# Fitting a nanobody to a BlaI/MecI/CopY family regulator

A protein surface that mixes greasy and polar side chains makes conflicting demands on a binder. Hydrocarbon is best shielded from water, while a charge or amide that loses its water needs a new partner. The site considered here, on a BlaI/MecI/CopY family transcriptional regulator, posed that problem across a patch of helices, strands and loops.

Target sequence: MLNQLERKILKIVADSQLLTKPELVKMLNGSAGGSTSTVESAARNLVNKKLLTSISPIGSTCYVITQKGIRLLQDDL

Starting nanobody (VHH): EVQLVESGGRLVRTGGSLRLSCAASGSTSSIHIMGWFRQAPGKEREVVALIEVASGGTWHADFVKGRFTISRDNAKNTVYLQMNSLKPEDTAVYYCAALLRGKYRLYWGQGTQVTVSS

Backbone model:
Amino acid sequence: MLNQLERKILKIVADSQLLTKPELVKMLNGSAGGSTSTVESAARNLVNKKLLTSISPIGSTCYVITQKGIRLLQDDL
Amino acid sequence: EVQLVESGGRLVRTGGSLRLSCAASGSTSSIHIMGWFRQAPGKEREVVALIEVASGGTWHADFVKGRFTISRDNAKNTVYLQMNSLKPEDTAVYYCAALLRGKYRLYWGQGTQVTVSS
């Protein structure tokens, strides 16, 4: 079960297809119910649930949506 | 203001090799990340490999590790995808993509078809 912030993050990454952590935080503007740490925790939960993949060896952390993440969004629609 | 042109896709046999190229033109100094995505029939587009321009750092999806290698020509704004040990499940349209610094969306090429016959 995804909370509101997790669902919002999943949708943002699905739309962008590749998004860096700093840009994800900026898009949520801290006011979307999340500080940097809250956004990082929600993104980590999505990665743990295999709905996103985290890519760290490139100079900034990036997120990409997985096929599982895409199907979850399609099922909710 | 950034244009990406892929080339090199064709029909190859299982076990074969293929090298894709992506030439970037336009406002290329702002490019942060380049990479390759693919979309197989009936599937969503998925990331294959990425390269960060400034560092040269690379990343490859688990399903292609050991078989595909992304690289970049430092003298040109061109990235390559060397594809070895090709399998029928690698059949897809391969798209080049670029992320510019401070932007939230990718620039995309038109795609190049790779077909792997059994």

All the structures and binding effects described here were computed, and none was measured. Residues are numbered sequentially along each chain, without an antibody numbering scheme. A script chose the edits, and each candidate was built on and compared with the best design so far, called the reference.

In the starting model, the nanobody's CDR2 lay against target L18, I55 and I58, while CDR3 met target L18, L19, E23 and M27. The framework reached target Q17, V64, Q67 and I70.

## CDR3 and CDR2 across the site

The first candidate combined E52I, G57D, G102D and Y104N, and predicted binding was weaker. Binder Y104 had rested against target L19, E23 and M27, while binder E52 had hydrogen-bonded to the backbone of target G59. The model found no reliable placement afterward. Losing that bond or bringing an aspartate near target E23 could have hurt, but the effects were inseparable.

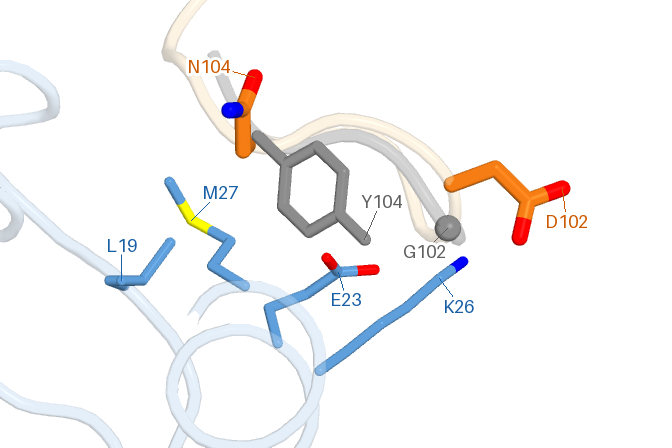
Y104N and G102D are shown near target L19, E23 and M27, with old side chains in gray, new ones in orange and target residues in blue. Here and below, any dashes link polar atoms that lie close in one sampled model; the text goes by what most predictions agree on, which may be fewer bonds.

H32D, L50V, Y104F and L106I together were predicted to be deleterious. Binder L50 had spanned target L18, I55 and I58, and binder L106 had also leaned on L18. Valine and isoleucine branch closer to the backbone than leucine and may have fitted less well, although no dependable pose emerged to check this.

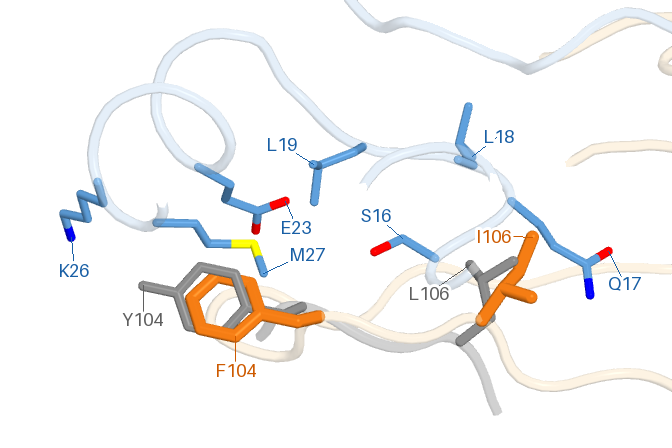
Y104F and L106I appear beside target L18, L19, E23 and M27.

With L50N, G102M, Y104R and L106G, the nanobody was less likely to bind, by the model. Both leucines that had covered target L18 were gone, one turned polar and the other stripped of its side chain. Poorer burial of that residue was a plausible cost, but the new arrangement was uncertain.

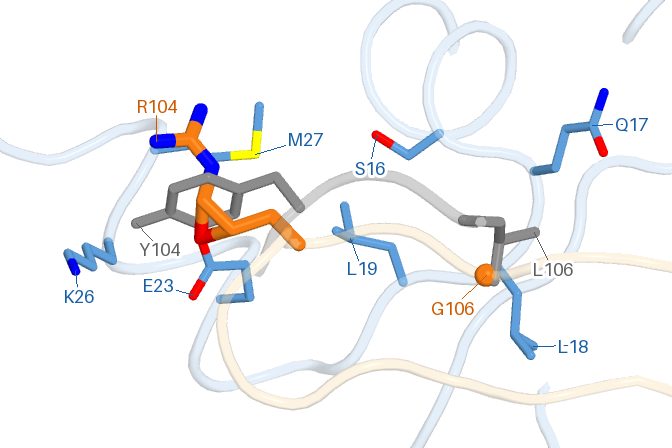
Y104R and L106G are drawn with target Q17, L18, L19 and E23.

The single edit W59R made the modelled interaction weaker. This CDR2 tryptophan had lain against I55 on a target strand, and the arginine version had no convincing pose. An isoleucine offers a charged group nothing to pair with, which suggested that this position needed a nonpolar surface.

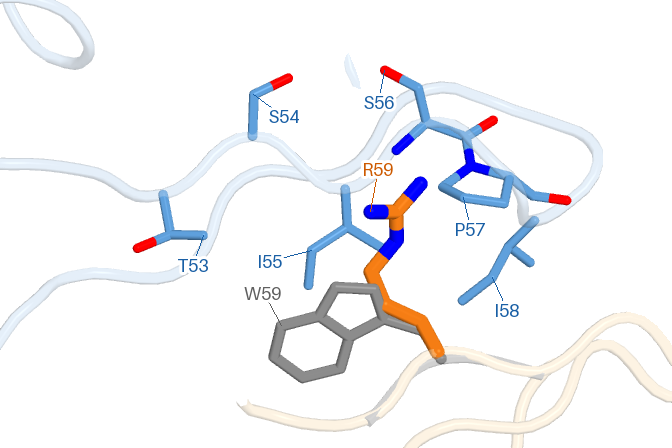
W59R is laid onto the earlier design's pose, near target T53, I55 and P57.

## The rim of the site and target L18

A54S and R105K left predicted binding about the same. Neither binder position, in CDR2 and CDR3 respectively, made lasting contact with the target before or after. These mild substitutions apparently had little to act on, and they were not kept.

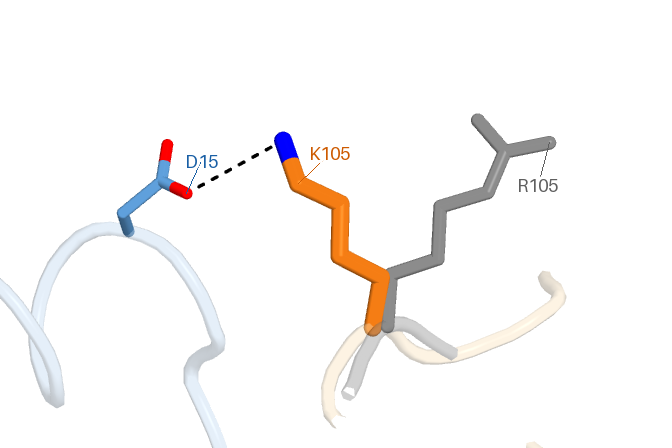
R105K is shown with target D15.

L106D, alone, gave what was expected to be a weaker binder. The CDR3 leucine had sat against target L18, and with aspartate the complex could not be placed reliably. A short carboxylate is costly to remove from water and probably made a poor neighbour for the target's leucine.

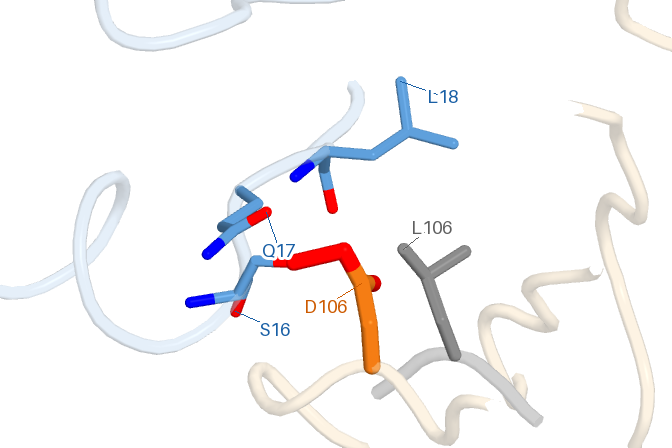
L106D appears next to target S16, Q17 and L18.

Next came H32L, A54G, G102R and K103Y, which weakened the modelled interaction. Binder H32 had only grazed target T20 and S60, binder G102 and K103 had brushed target E23, and binder A54 had no regular partner. No trustworthy pose resulted, and such faint contacts did not explain the loss.

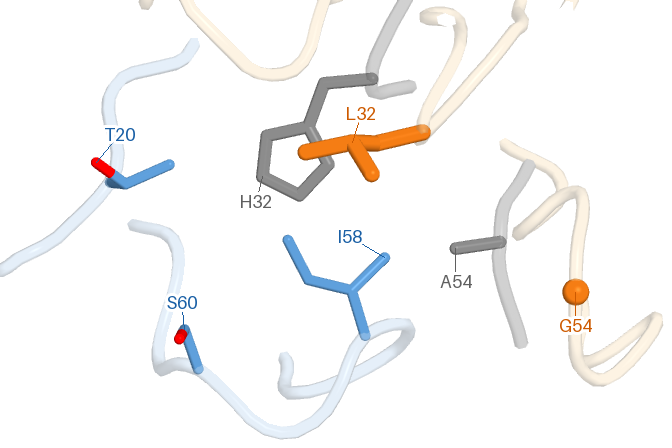
H32L and A54G are drawn with target T20, I58 and S60.

Pairing A54G with R105K was predicted to be neutral. The glycine stayed out of steady contact, as the alanine had, while the lysine picked up only a glancing touch of target D15. The starting design remained the reference.

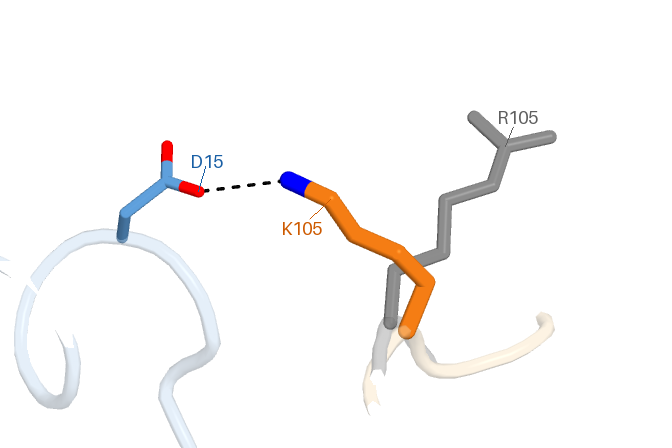
The R105K edit is seen alongside target D15.

## Around the target's I55 strand and I58 loop

I33W and G102Y made binding less likely in the model. Binder I33, in CDR1, had been just within reach of target L18, I58 and C62, with binder G102 at the edge of target E23. Large rings may have crowded these spots, though the lack of a settled pose left that a guess.

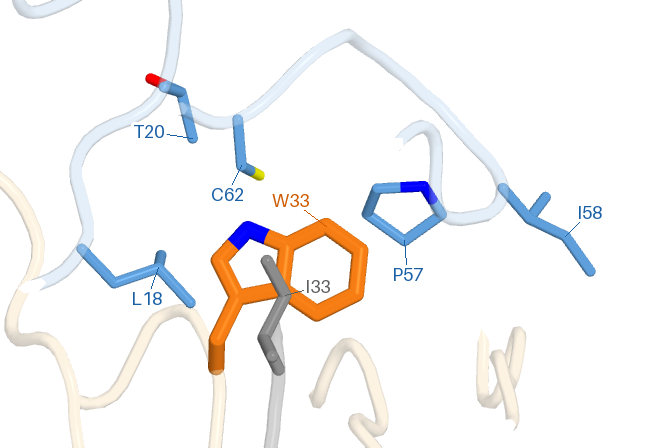
I33W is shown among target L18, I58 and C62.

Predicted binding was weaker for I33Y, E52Q, G57K and Y104F. This set put another ring at binder position 33 and altered the charge at binder positions 52 and 57, all previously near target I58. It also removed the hydroxyl of binder Y104. The new contacts were unresolved, and no single edit could be blamed.

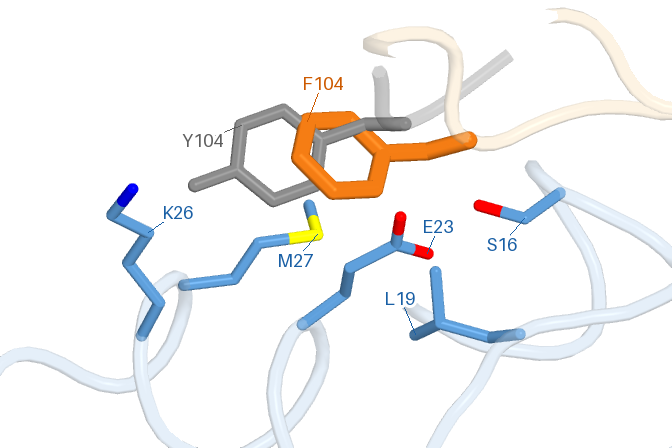
Y104F appears with target L19, E23 and M27.

The candidate carrying E52I, T58M, W59L and Y104N was expected to bind more weakly. Isoleucine could not reproduce the side-chain hydrogen bond from binder E52 to target G59, and the rings facing target I55 and L19 both gave way to smaller groups. Any of these might have mattered, as the model offered no firm geometry.

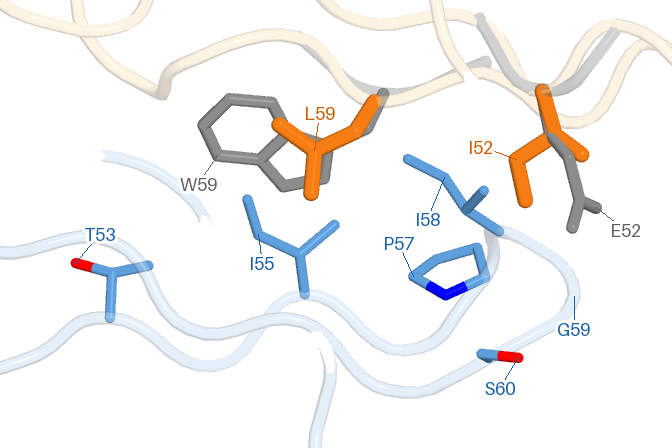
E52I and W59L are laid onto the earlier design's pose, beside target I55, I58 and G59.

L50I, L99I, Y104K and L106Y were deleterious in the prediction. All three binder leucines had met target L18, though L99 did so only lightly, and the variant could not be positioned with confidence. Their replacements were still largely hydrophobic, so shape may have mattered, but the lysine at binder position 104 was another possible cause.

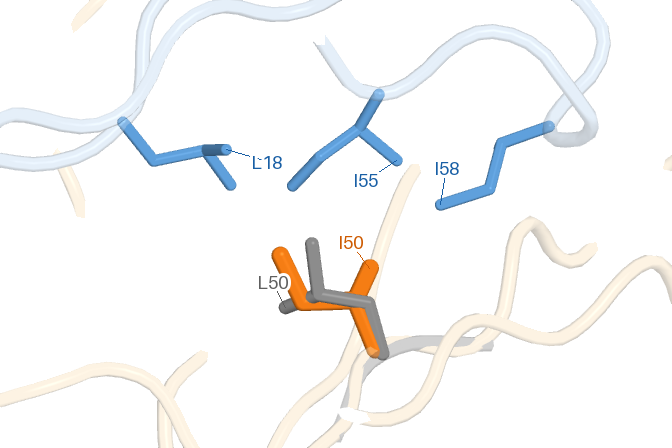
L50I is overlaid on the earlier design's pose, with target L18, I55 and I58.

## Facing target L18, T20 and E23

A54G and L99K made predicted binding stronger. Binder L99 had only skimmed target L18 and T20. The lysine lay along L18, hydrogen-bonded to its backbone and formed a salt bridge with target E23, while binder L106 gained contact with target Q17.

Lysine suits such a mixed surface because it carries a charged tip on a hydrocarbon stem. Binder G54 still had no steady partner and had earlier belonged to a neutral pair, which pointed toward L99K, although that edit was never tried alone. Both edits entered the reference.

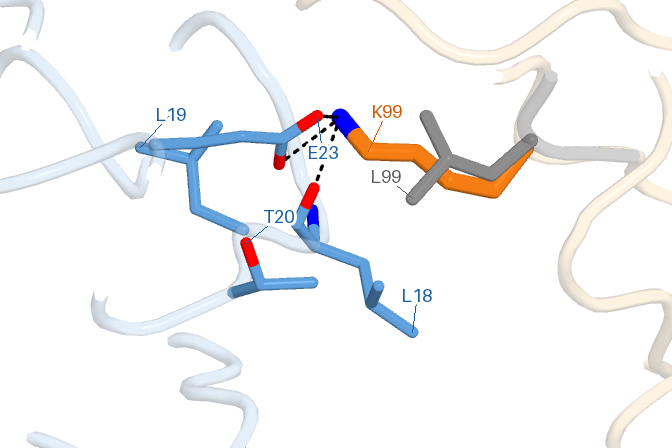
L99K is shown with target L18, T20 and E23.

H32Y, by itself, made the modelled interaction much stronger. The CDR1 histidine had made only marginal contact with target T20, whereas tyrosine settled against it. The larger ring probably reached across a gap and offered a broad face to the threonine's methyl group. Here the gain belonged to one edit, and Y32 joined G54 and K99 in the reference.

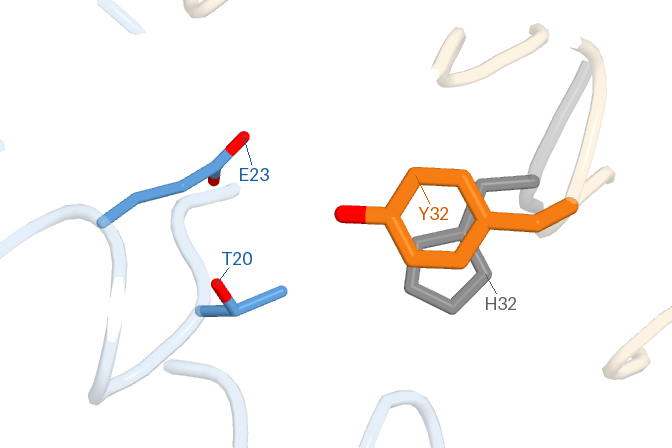
H32Y appears beside target T20 and E23.

With K99L and L106A, predicted binding was far weaker. The restored leucine still met target L18 but could supply neither the backbone hydrogen bond nor the salt bridge to target E23. Alanine lost target Q17 and hardly reached L18. The disturbance extended to CDR2, where binder L50 lost target L18 and I58, and binder E52 lost its bond to target G59. Together, these CDR3 positions seemed to help seat the wider interface.

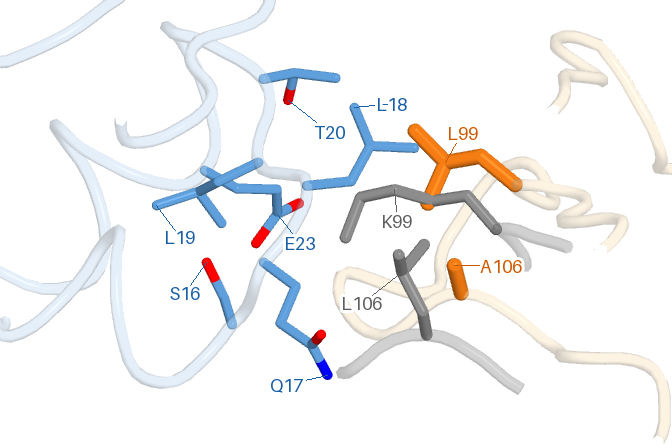
K99L and L106A are drawn with target Q17, L18 and E23.

## The two flanks, from the E23 helix to the I55 strand

I33N and Y104K produced what was expected to be a much weaker binder. In the reference, binder I33 rested on target I58, and binder Y104 covered target L19, E23 and M27. Polar replacements may have sacrificed useful nonpolar contact. Lysine could in principle have paired with E23, but no credible pose supported that idea.

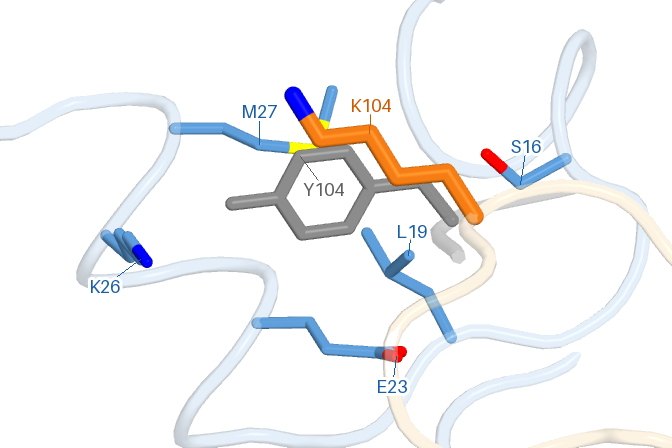
Y104K is shown near target L19, E23, K26 and M27.

G57D, W59Y, Y104T and L106Y left the nanobody far less likely to bind, by the model. The old side chains at binder positions 59, 104 and 106 had engaged target I55, the area around E23, and Q17 and L18, respectively. With all these changed and no clear placement, the cause stayed open, though tyrosine may have been too bulky beside target L18.

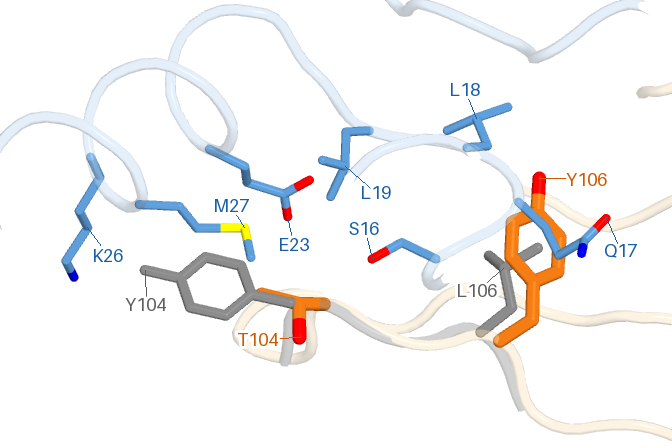
Y104T and L106Y appear with target Q17, L18, L19 and E23.

The combination of I33L, E52D, W59I and Y104V was predicted to be beneficial. The pose shifted, and binder L33 nestled against target L18, I55 and C62, where isoleucine had met I58. Binder D52 lay against target P57, giving up I58 and the bond to G59. Binder I59 kept the contact with target I55, while of the tyrosine's partners, binder V104 retained only target E23.

Elsewhere, binder Y32 gained target P57, framework F37 reached target V64, and framework E46 hydrogen-bonded to target Q67 as the bond from binder E44 disappeared. Binder L50 lost target I58, and binder K99 lost its backbone bond to target L18. Smaller side chains may have allowed a better overall seating, but no edit could be credited individually. All four were carried into the reference.

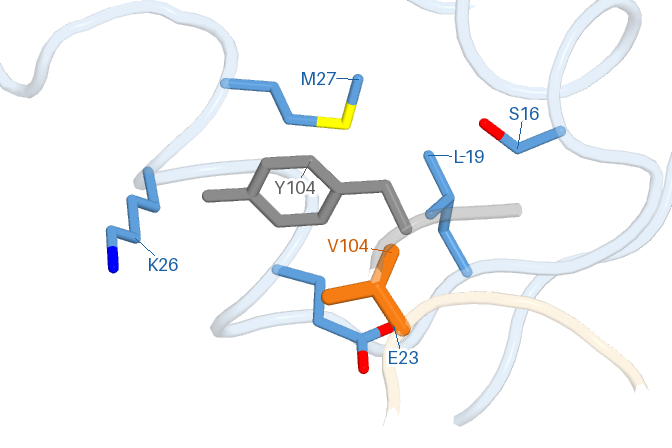
Y104V is drawn beside target L19, E23 and M27.

L33V, D52P, I59M and V104A weakened predicted binding. Binder V33 met target P57 instead of L18, I55 and C62, and binder M59 met target T53 instead of I55. Binder A104 only grazed target L18, L19 and E23. There were gains too: binder P52 added target I55, binder F37 and S55 reached target Q17 and I58 respectively, and binder K99 recovered its backbone bond. These apparently did not make up for the contacts surrendered around the hydrophobic centre.

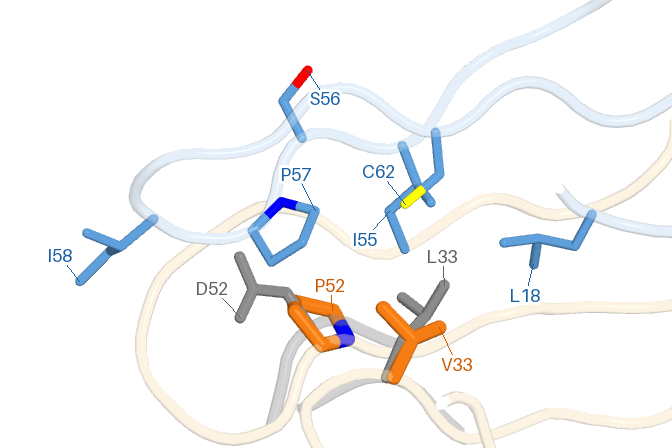
L33V and D52P are shown among target L18, I55, P57 and C62.

## What this target wants from a binder

The best design overall carried H32Y, I33L, E52D, A54G, W59I, L99K and Y104V. It was expected to be a far stronger binder than the starting nanobody, and its interface was modelled with confidence.

Final sequence: EVQLVESGGRLVRTGGSLRLSCAASGSTSSIYLMGWFRQAPGKEREVVALIDVGSGGTIHADFVKGRFTISRDNAKNTVYLQMNSLKPEDTAVYYCAAKLRGKVRLYWGQGTQVTVSS

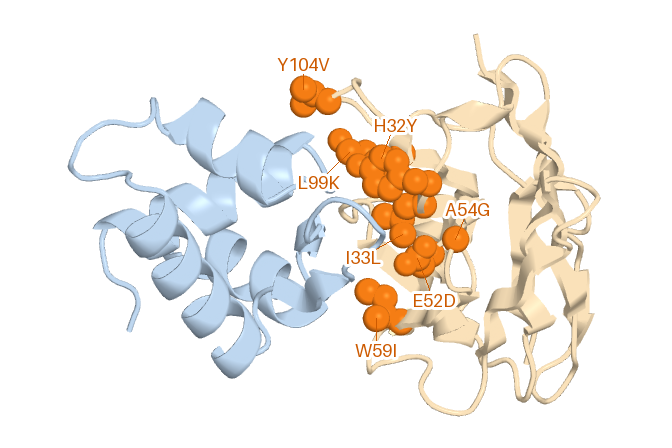
The whole final complex is shown with the target in pale blue, the binder in pale orange and the side chains that differ from the start as orange spheres.

The predictions favored an aliphatic centre, with binder L33, L50, I59 and L106 covering target L18 and I55. Beside it, they favored a lysine at binder position 99, long enough to lie along target L18 and pair with E23. Tyrosine at binder position 32 gave the clearest single gain, meeting target T20 at first and P57 in the final pose. The framework completed the interface, with binder F37 and V47 on target V64, E46 and F63 at target Q67, E44 on target I70, and W108 on target Q17.

Large rings were not essential at binder positions 59 and 104, where isoleucine and valine served, at least alongside L33 and D52. Nor did any one hydrogen bond decide the result, since the best design had given up several.

The clearest thing to avoid, by the model, was a charge facing the hydrophobic centre from binder position 59 or 106. Less certainly, because those edits came in groups, the predictions disfavored replacing binder L50, shrinking or enlarging L106, and putting an aromatic, polar or shorter residue at position 33. Overall, they favored well-fitted hydrocarbon over the target's nonpolar patch, with a positive charge placed where it could reach the neighbouring glutamate.